The target was a bacterial isochorismatase family protein.

Target sequence: MSTPLWFAVVANRVSRHAHARLDGHLRERGVRRLAICGVMSEMCVAAARGALARGYGVVLPHTAHATYCVPAGPGPSRAVPAALAARVAEWPLGDDVEVVADPDAVPFRPR

Starting binder sequence: MTDAELVRLMEEIVERHGDAAQAARDLIKALRAFLLERRPGPGDPERYRRLPRAVLRLLDRVAEELEDYYIVFNPNGGGFEIVDD

Predicted starting complex, target first:
Amino acid sequence: MSTPLWFAVVANRVSRHAHARLDGHLRERGVRRLAICGVMSEMCVAAARGALARGYGVVLPHTAHATYCVPAGPGPSRAVPAALAARVAEWPLGDDVEVVADPDAVPFRPR
Amino acid sequence: MTDAELVRLMEEIVERHGDAAQAARDLIKALRAFLLERRPGPGDPERYRRLPRAVLRLLDRVAEELEDYYIVFNPNGGGFEIVDD
């Protein structure tokens, strides 16, 4: 019997093994949709794409993720303030993910 | 705020709301606010902050009371590591 790996995925590590164990546990519980939150915004988006690939619906509250200022890069690039970087990170999800304003807009329902 | 104070706040949120949906929303807000306040900054000798596993247990406890949903908390790249308490 493996240790509940989804604790480890939620903890601070997202690996292909941890994703597989989380997926098994969530399906056993009948979960079909995920609300994703945390830091960094870019990694929350990566987690959202992984969840979509596994057939989950995804809701991403805009104010539930954050990132750092992106420093200036090579050439004439400029630093990007953290709030703009967070918005840019989530924008390419388009219609694939339900990006909602804040956690109050997530349609959670009690059992 | 300290790690212990965060856990206590999350426990209060769970107890205060008889509605798991509202508890979930408030837990997400509280956790995000804590992460922003406590994440390592430039020049910080610690590359990450520790979070007690109780954070995950409280999120899981609320998620068990939700229909159809789970809450994924992602600390990757944010300077946090969950540890056993």

All structures and outcomes here are computational predictions, untested by experiment.

## Round 1: position 66

In simulations, mutating the binder's Leu66 to Arg made predicted binding far less favorable than for the starting design, the first reference. This loop leucine had packed against the target's Phe108. Arginine instead met target Thr3 and Leu5 in a different binding arrangement, suggesting that charge suited the original greasy site poorly.

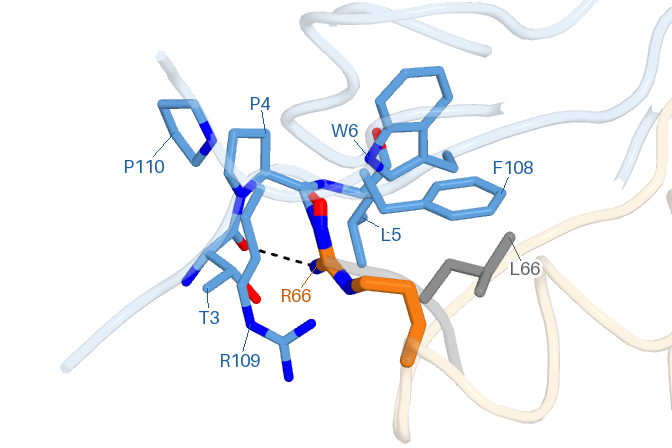
Leu66 to Arg with target Thr3, Leu5 and Phe108, showing the old side chain in gray, the new in orange and target residues in blue. Here and below, any dashes link polar atoms that lie close in one sampled model; the text goes by what most predictions agree on, which may be fewer bonds.

## Round 2: position 32

Swapping Arg32 to Phe gave a stronger predicted binder, which became the reference. From the second helix, arginine had touched target Thr63 and Ala64, hydrogen bonding to the former's backbone. Phenylalanine gave up that bond but also reached target Gly38, His65 and Ala66. A broad ring probably covered these mostly small residues better.

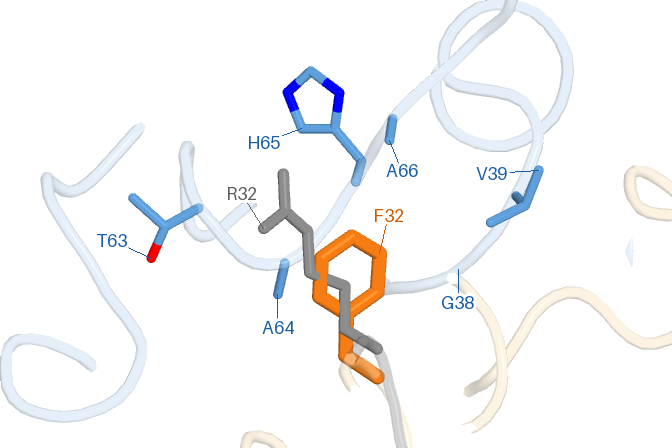
Arg32 to Phe with target Gly38, Val39 and Thr63 through Ala66.

## Round 3: position 73

What Phe73 to Ser did to predicted binding was reduce it, so the reference stood. In the binder's second strand, phenylalanine had rested on target Cys37 and Gly38. Small, polar serine hardly reached either, and the lost nonpolar packing was the likely cost.

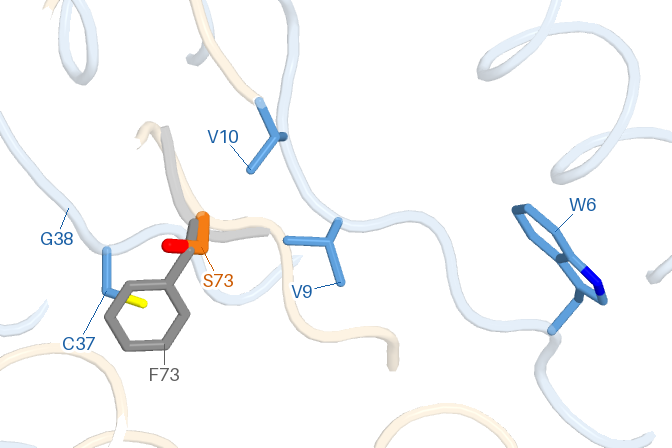
Phe73 to Ser with target Cys37 and Gly38.

## Round 4: positions 68, 70 and 73

For Asp68 to Lys, Tyr70 to Arg and Phe73 to Asn, the call was that predicted binding fell sharply. No reliable placement emerged, leaving the new contacts unknown. Binder Asp68 had formed a salt bridge with target Arg32, and Tyr70 had packed on target Leu26 and Val31. Adding positive charges beside target arginines while removing two rings plausibly hurt, though no mutation could be singled out.

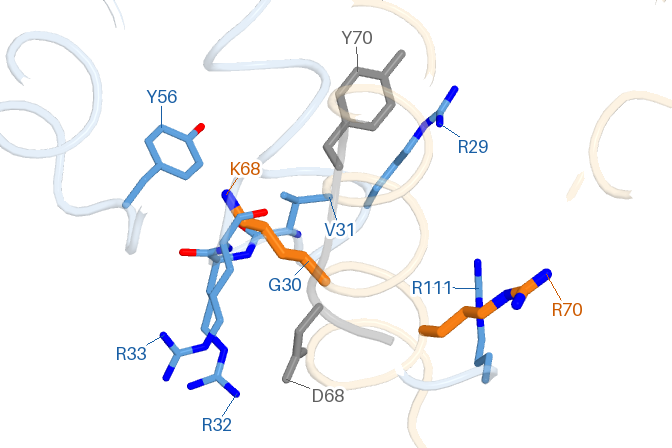
Tyr70 to Arg and Asp68 to Lys, overlaid on the earlier pose, with target Arg29 through Arg33.

## Round 5: positions 36, 39 and 53

Together, Leu36 to Met, Arg39 to Glu and Arg53 to Asn left the modelled complex about as stable, and were not kept. Methionine settled against target Ala66, which leucine had only grazed. Glutamate retained arginine's packing on target Tyr68 but lost its hydrogen bond to the target's Thr67 backbone. Binder position 53 made no lasting contact either way.

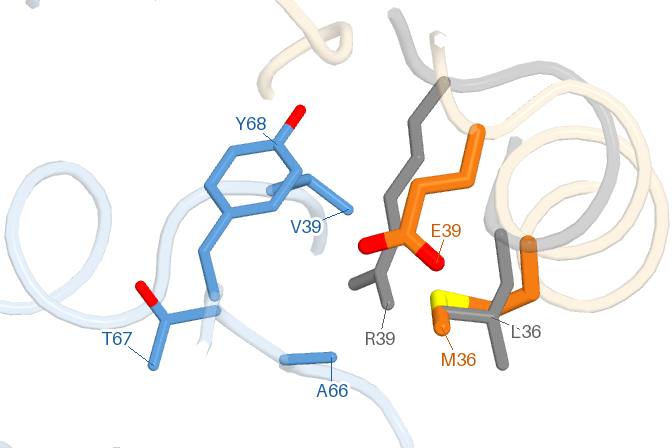
Arg39 to Glu and Leu36 to Met with target Ala66, Thr67 and Tyr68.

## Round 6: positions 39, 70 and 82

With Arg39 to Leu, Tyr70 to Ile and Ile82 to Leu in place, predicted binding fell far below the reference. The binder shifted, and its Ile70 lost tyrosine's packing on target Val31 and backbone bond to target Arg33. Binder Leu39 packed on target Val39 and Tyr68, while position 82 lost a marginal contact. Weakened strand pairing at position 70 was a plausible, unisolated cause.

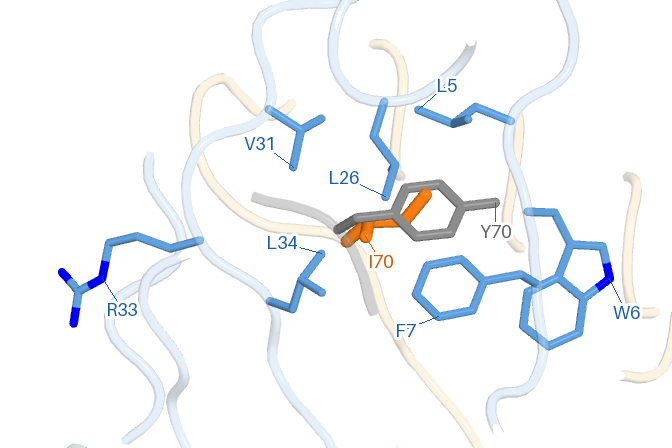
Tyr70 to Ile with target Leu26, Val31 and Arg33.

## Round 7: positions 70, 74 and 80

In simulations, the variant with Tyr70 to Trp, Asn74 to Thr and Phe80 to Trp was predicted to bind more favorably and became the reference. Binder Trp70 preserved tyrosine's packing and backbone bonds. In the loop after that strand, Thr74 kept asparagine's contact with target Met43, adding packing on Cys44 and another hydrogen bond to the Cys37 backbone. Binder Trp80 merely brushed target Val14.

The binder also shifted: its Asp60 switched salt-bridge partners from target Arg29 to Arg13, and its Glu64 hydrogen bonded to target His25. Credit belonged to the three mutations as a group.

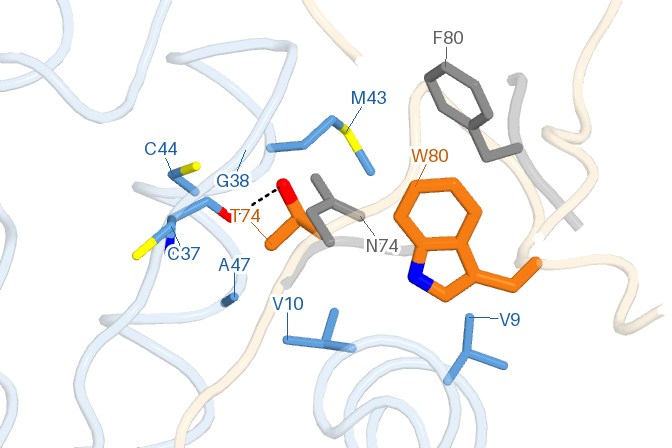
Asn74 to Thr and Phe80 to Trp with target Cys37, Met43 and Cys44.

## Round 8: positions 32, 69 and 74

Swapping Phe32 to Leu, Tyr69 to Leu and Thr74 to Gly gave a much weaker predicted binder. Binder Leu32 covered only target Gly38 and Ala64. In the strand, Leu69 lost tyrosine's hydrogen bond to target Arg33 and packing on Val106, while Gly74 had no side chain to meet target Met43 and Cys44. Shrinking all three probably removed too much contact.

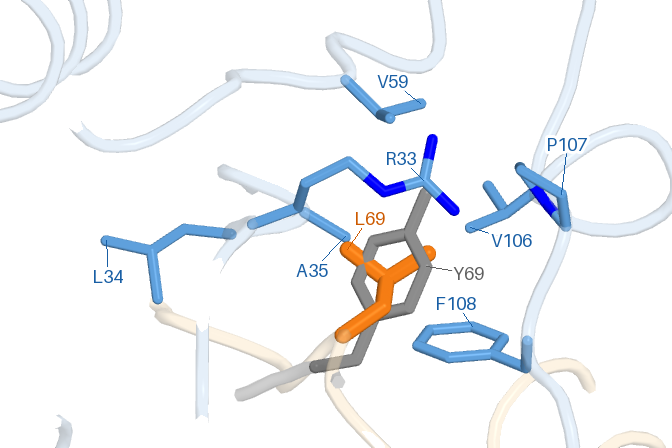
Tyr69 to Leu with target Arg33, Val59 and Val106 through Phe108.

## Round 9: positions 64, 69 and 73

What Glu64 to Asp, Tyr69 to His and Phe73 to Met did to predicted binding was lower it. The shorter Asp64, in the binder's third helix, still paired with target Arg29 but lost His25. Of tyrosine's broad target patch, histidine retained only Arg33 and Phe108, while methionine held target Cys37 but not Gly38. The thinner packing at binder position 69 may have contributed.

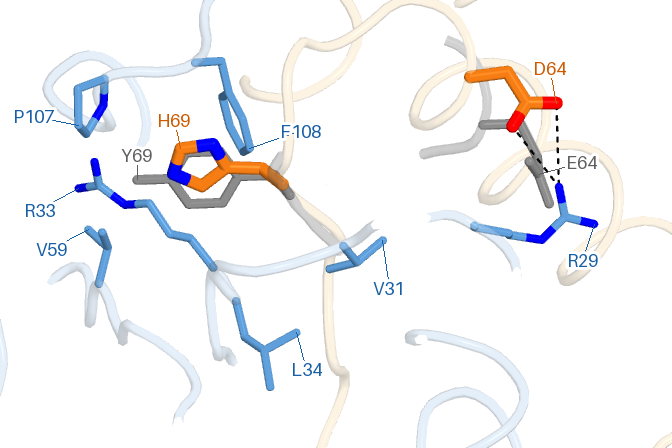
Tyr69 to His and Glu64 to Asp with target Arg29, Arg33 and Phe108.

## Round 10: positions 21, 71 and 76

The call for Ala21 to Val, Ile71 to Ser and Asn76 to Gln was a steep drop in predicted binding. The binder shifted, and its Ser71 lost isoleucine's packing on target Phe108. Binder Val21 kept that ring but lost target Pro110, and Gln76 lacked asparagine's hydrogen bond to target Tyr68. Poorer nonpolar cover of the target's Phe108 was one possible explanation.

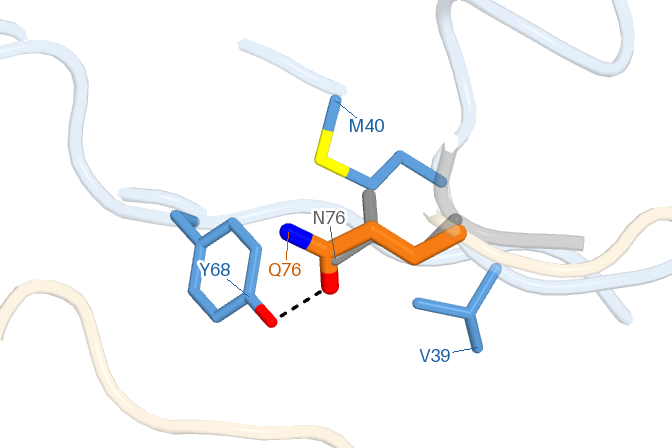
Asn76 to Gln with target Val39, Met40 and Tyr68.

## Round 11: position 60

Asp60 to Glu left the modelled complex essentially as stable, and the reference was retained. The longer acid lost aspartate's salt bridge to target Arg13 and found no steady replacement, suggesting that this bridge contributed little.

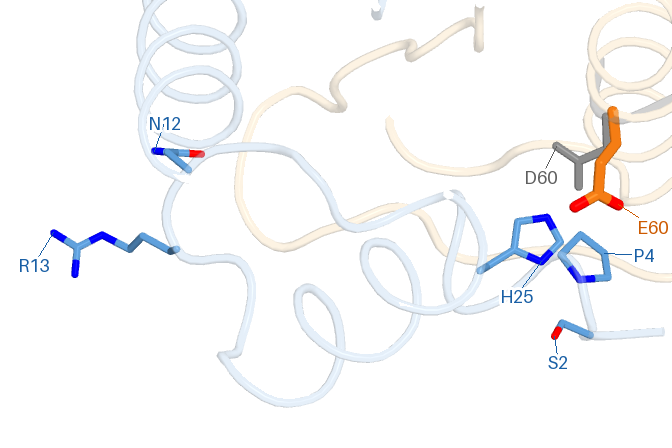
Asp60 to Glu with target Asn12 and Arg13.

## Round 12: position 36

With Leu36 to Val in place, predicted binding stayed level, and the mutation was set aside. Leucine had skimmed target Ala66, and valine only skimmed target Val39 and Ala66. This helix position apparently had little packing to lose.

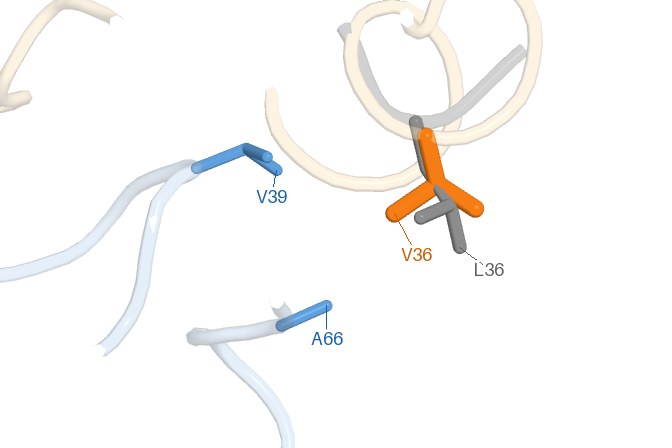
Leu36 to Val with target Val39 and Ala66.

## Round 13: positions 24, 59 and 82

In simulations, the variant with Ala24 to Glu, Leu59 to Lys and Ile82 to Thr was predicted to bind far less favorably, in a different arrangement. Binder Ala24 had packed on target Phe108, whereas glutamate made no stable contact. The other two positions had scarcely touched the target. A larger, charged residue beside that ring may have dislodged the binder, although effects on its own fold were also possible.

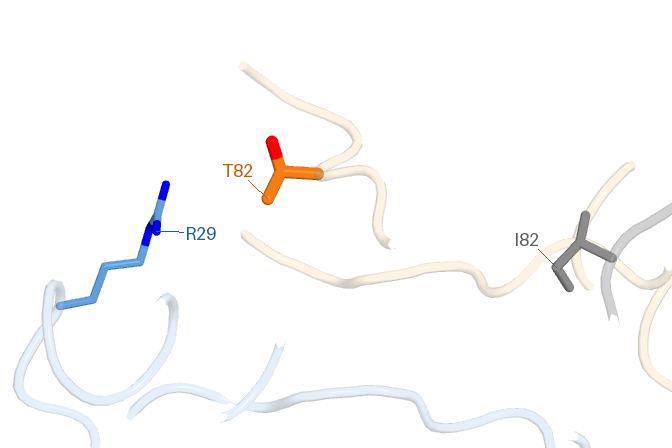
Ile82 to Thr, with the old binder overlaid on the new pose, and target Arg29.

## Round 14: position 44

Swapping Asp44 to Glu left the binder predicted to bind much like the reference, which stayed. Neither loop residue engaged the target steadily. Elsewhere, the bonds to target Arg13 and His25 disappeared, hinting that both were dispensable.

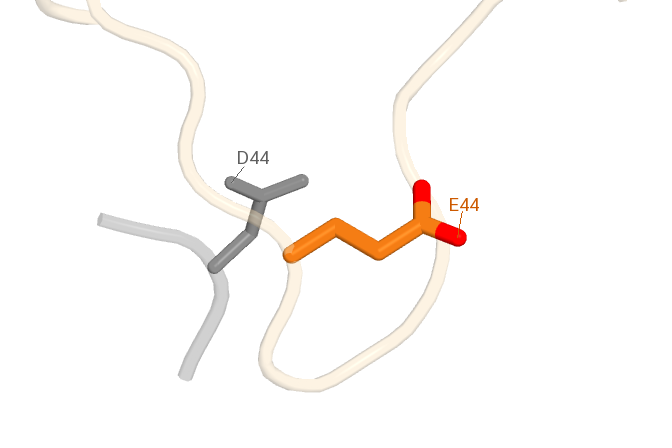
Asp44 to Glu, with no target residue near enough to draw.

## Round 15: position 78

What Gly78 to Leu did to predicted binding was essentially nothing, and it was not adopted. This loop glycine had lightly touched target Val9, and leucine found no lasting partner, so its added bulk apparently went unused.

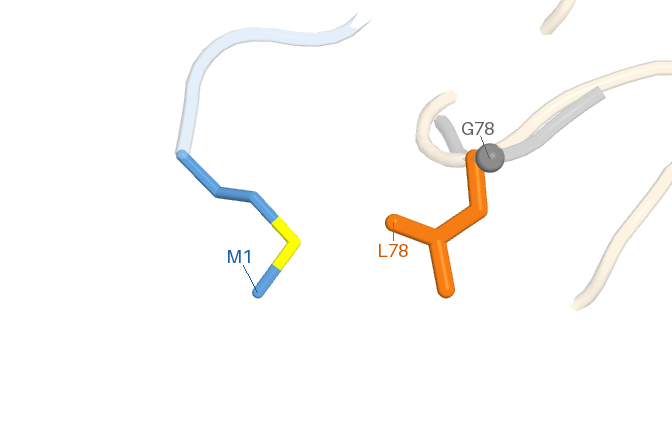
Gly78 to Leu with target Met1.

## Round 16: position 25

For Arg25 to Lys, the call was flat predicted binding, so arginine stayed. From the second helix, lysine preserved packing on target Pro103, Asp104 and Phe108 and a hydrogen bond to the Asp104 backbone. It lost arginine's bonds to the target's Val106 and Phe108 backbones, so a long, positive side chain seemed sufficient.

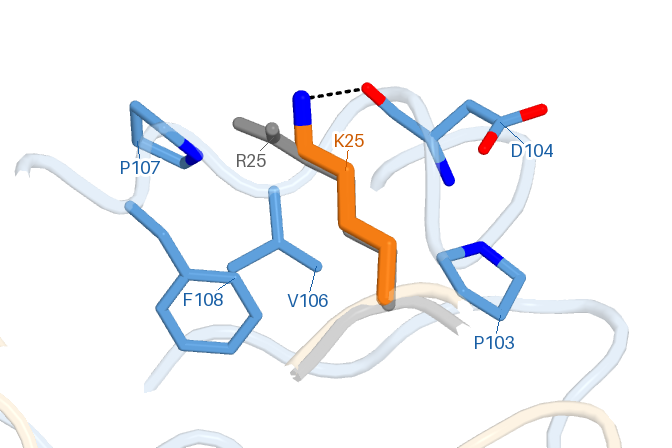
Arg25 to Lys with target Pro103, Asp104, Val106 and Phe108.

## Round 17: position 73

Phe73 to Val left the complex's predicted stability about unchanged and did not replace the reference. Valine lost target Gly38 but still packed on Cys37, which serine had hardly reached. Nonpolar contact there, rather than a ring, appeared to be what mattered.

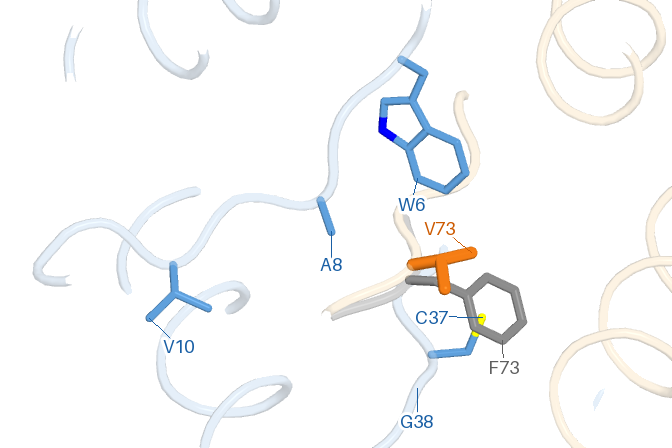
Phe73 to Val with target Cys37 and Gly38.

## The final design

The best predicted binder came from round 7 and carried Arg32 to Phe, Tyr70 to Trp, Asn74 to Thr and Phe80 to Trp.

Final sequence: MTDAELVRLMEEIVERHGDAAQAARDLIKALFAFLLERRPGPGDPERYRRLPRAVLRLLDRVAEELEDYWIVFTPNGGGWEIVDD

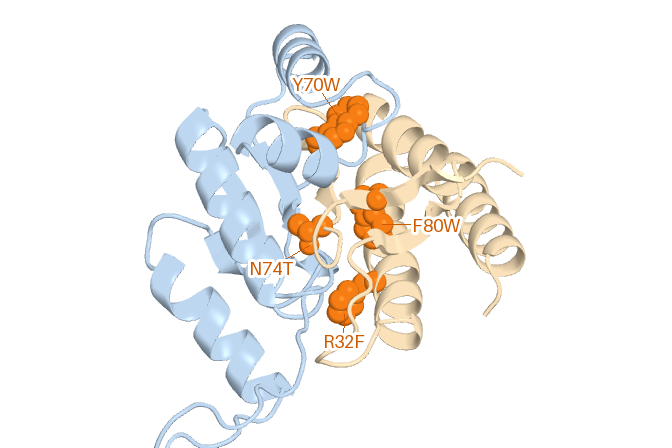
The final complex, with the target pale blue, the binder pale orange and side chains that differ from the start as orange spheres.

The predictions favored a binder whose residues 68 to 74 paired backbone to backbone with target Arg32 through Cys37. Along this stretch, they favored acidic Asp68 facing target Arg32, large aromatics at 69 and 70, and nonpolar residues at 71 and 73. Threonine suited position 74, although evidence for it and most of these strand preferences came from combined mutations.

The clearest single gain was binder Phe32, spread over target Gly38 and Thr63 through Ala66. Around the target's Phe108, the predictions favored small residues at binder positions 21 and 24, nonpolar Ile28, Leu66 and Ile71, and arginine or lysine at 25. Binder positions 36, 44, 60 and 78 tolerated the changes tried. The predictions argued against new charges in the nonpolar site around target Phe108, positive residues facing the target's arginines, and small polar replacements for side chains that packed along the paired strand.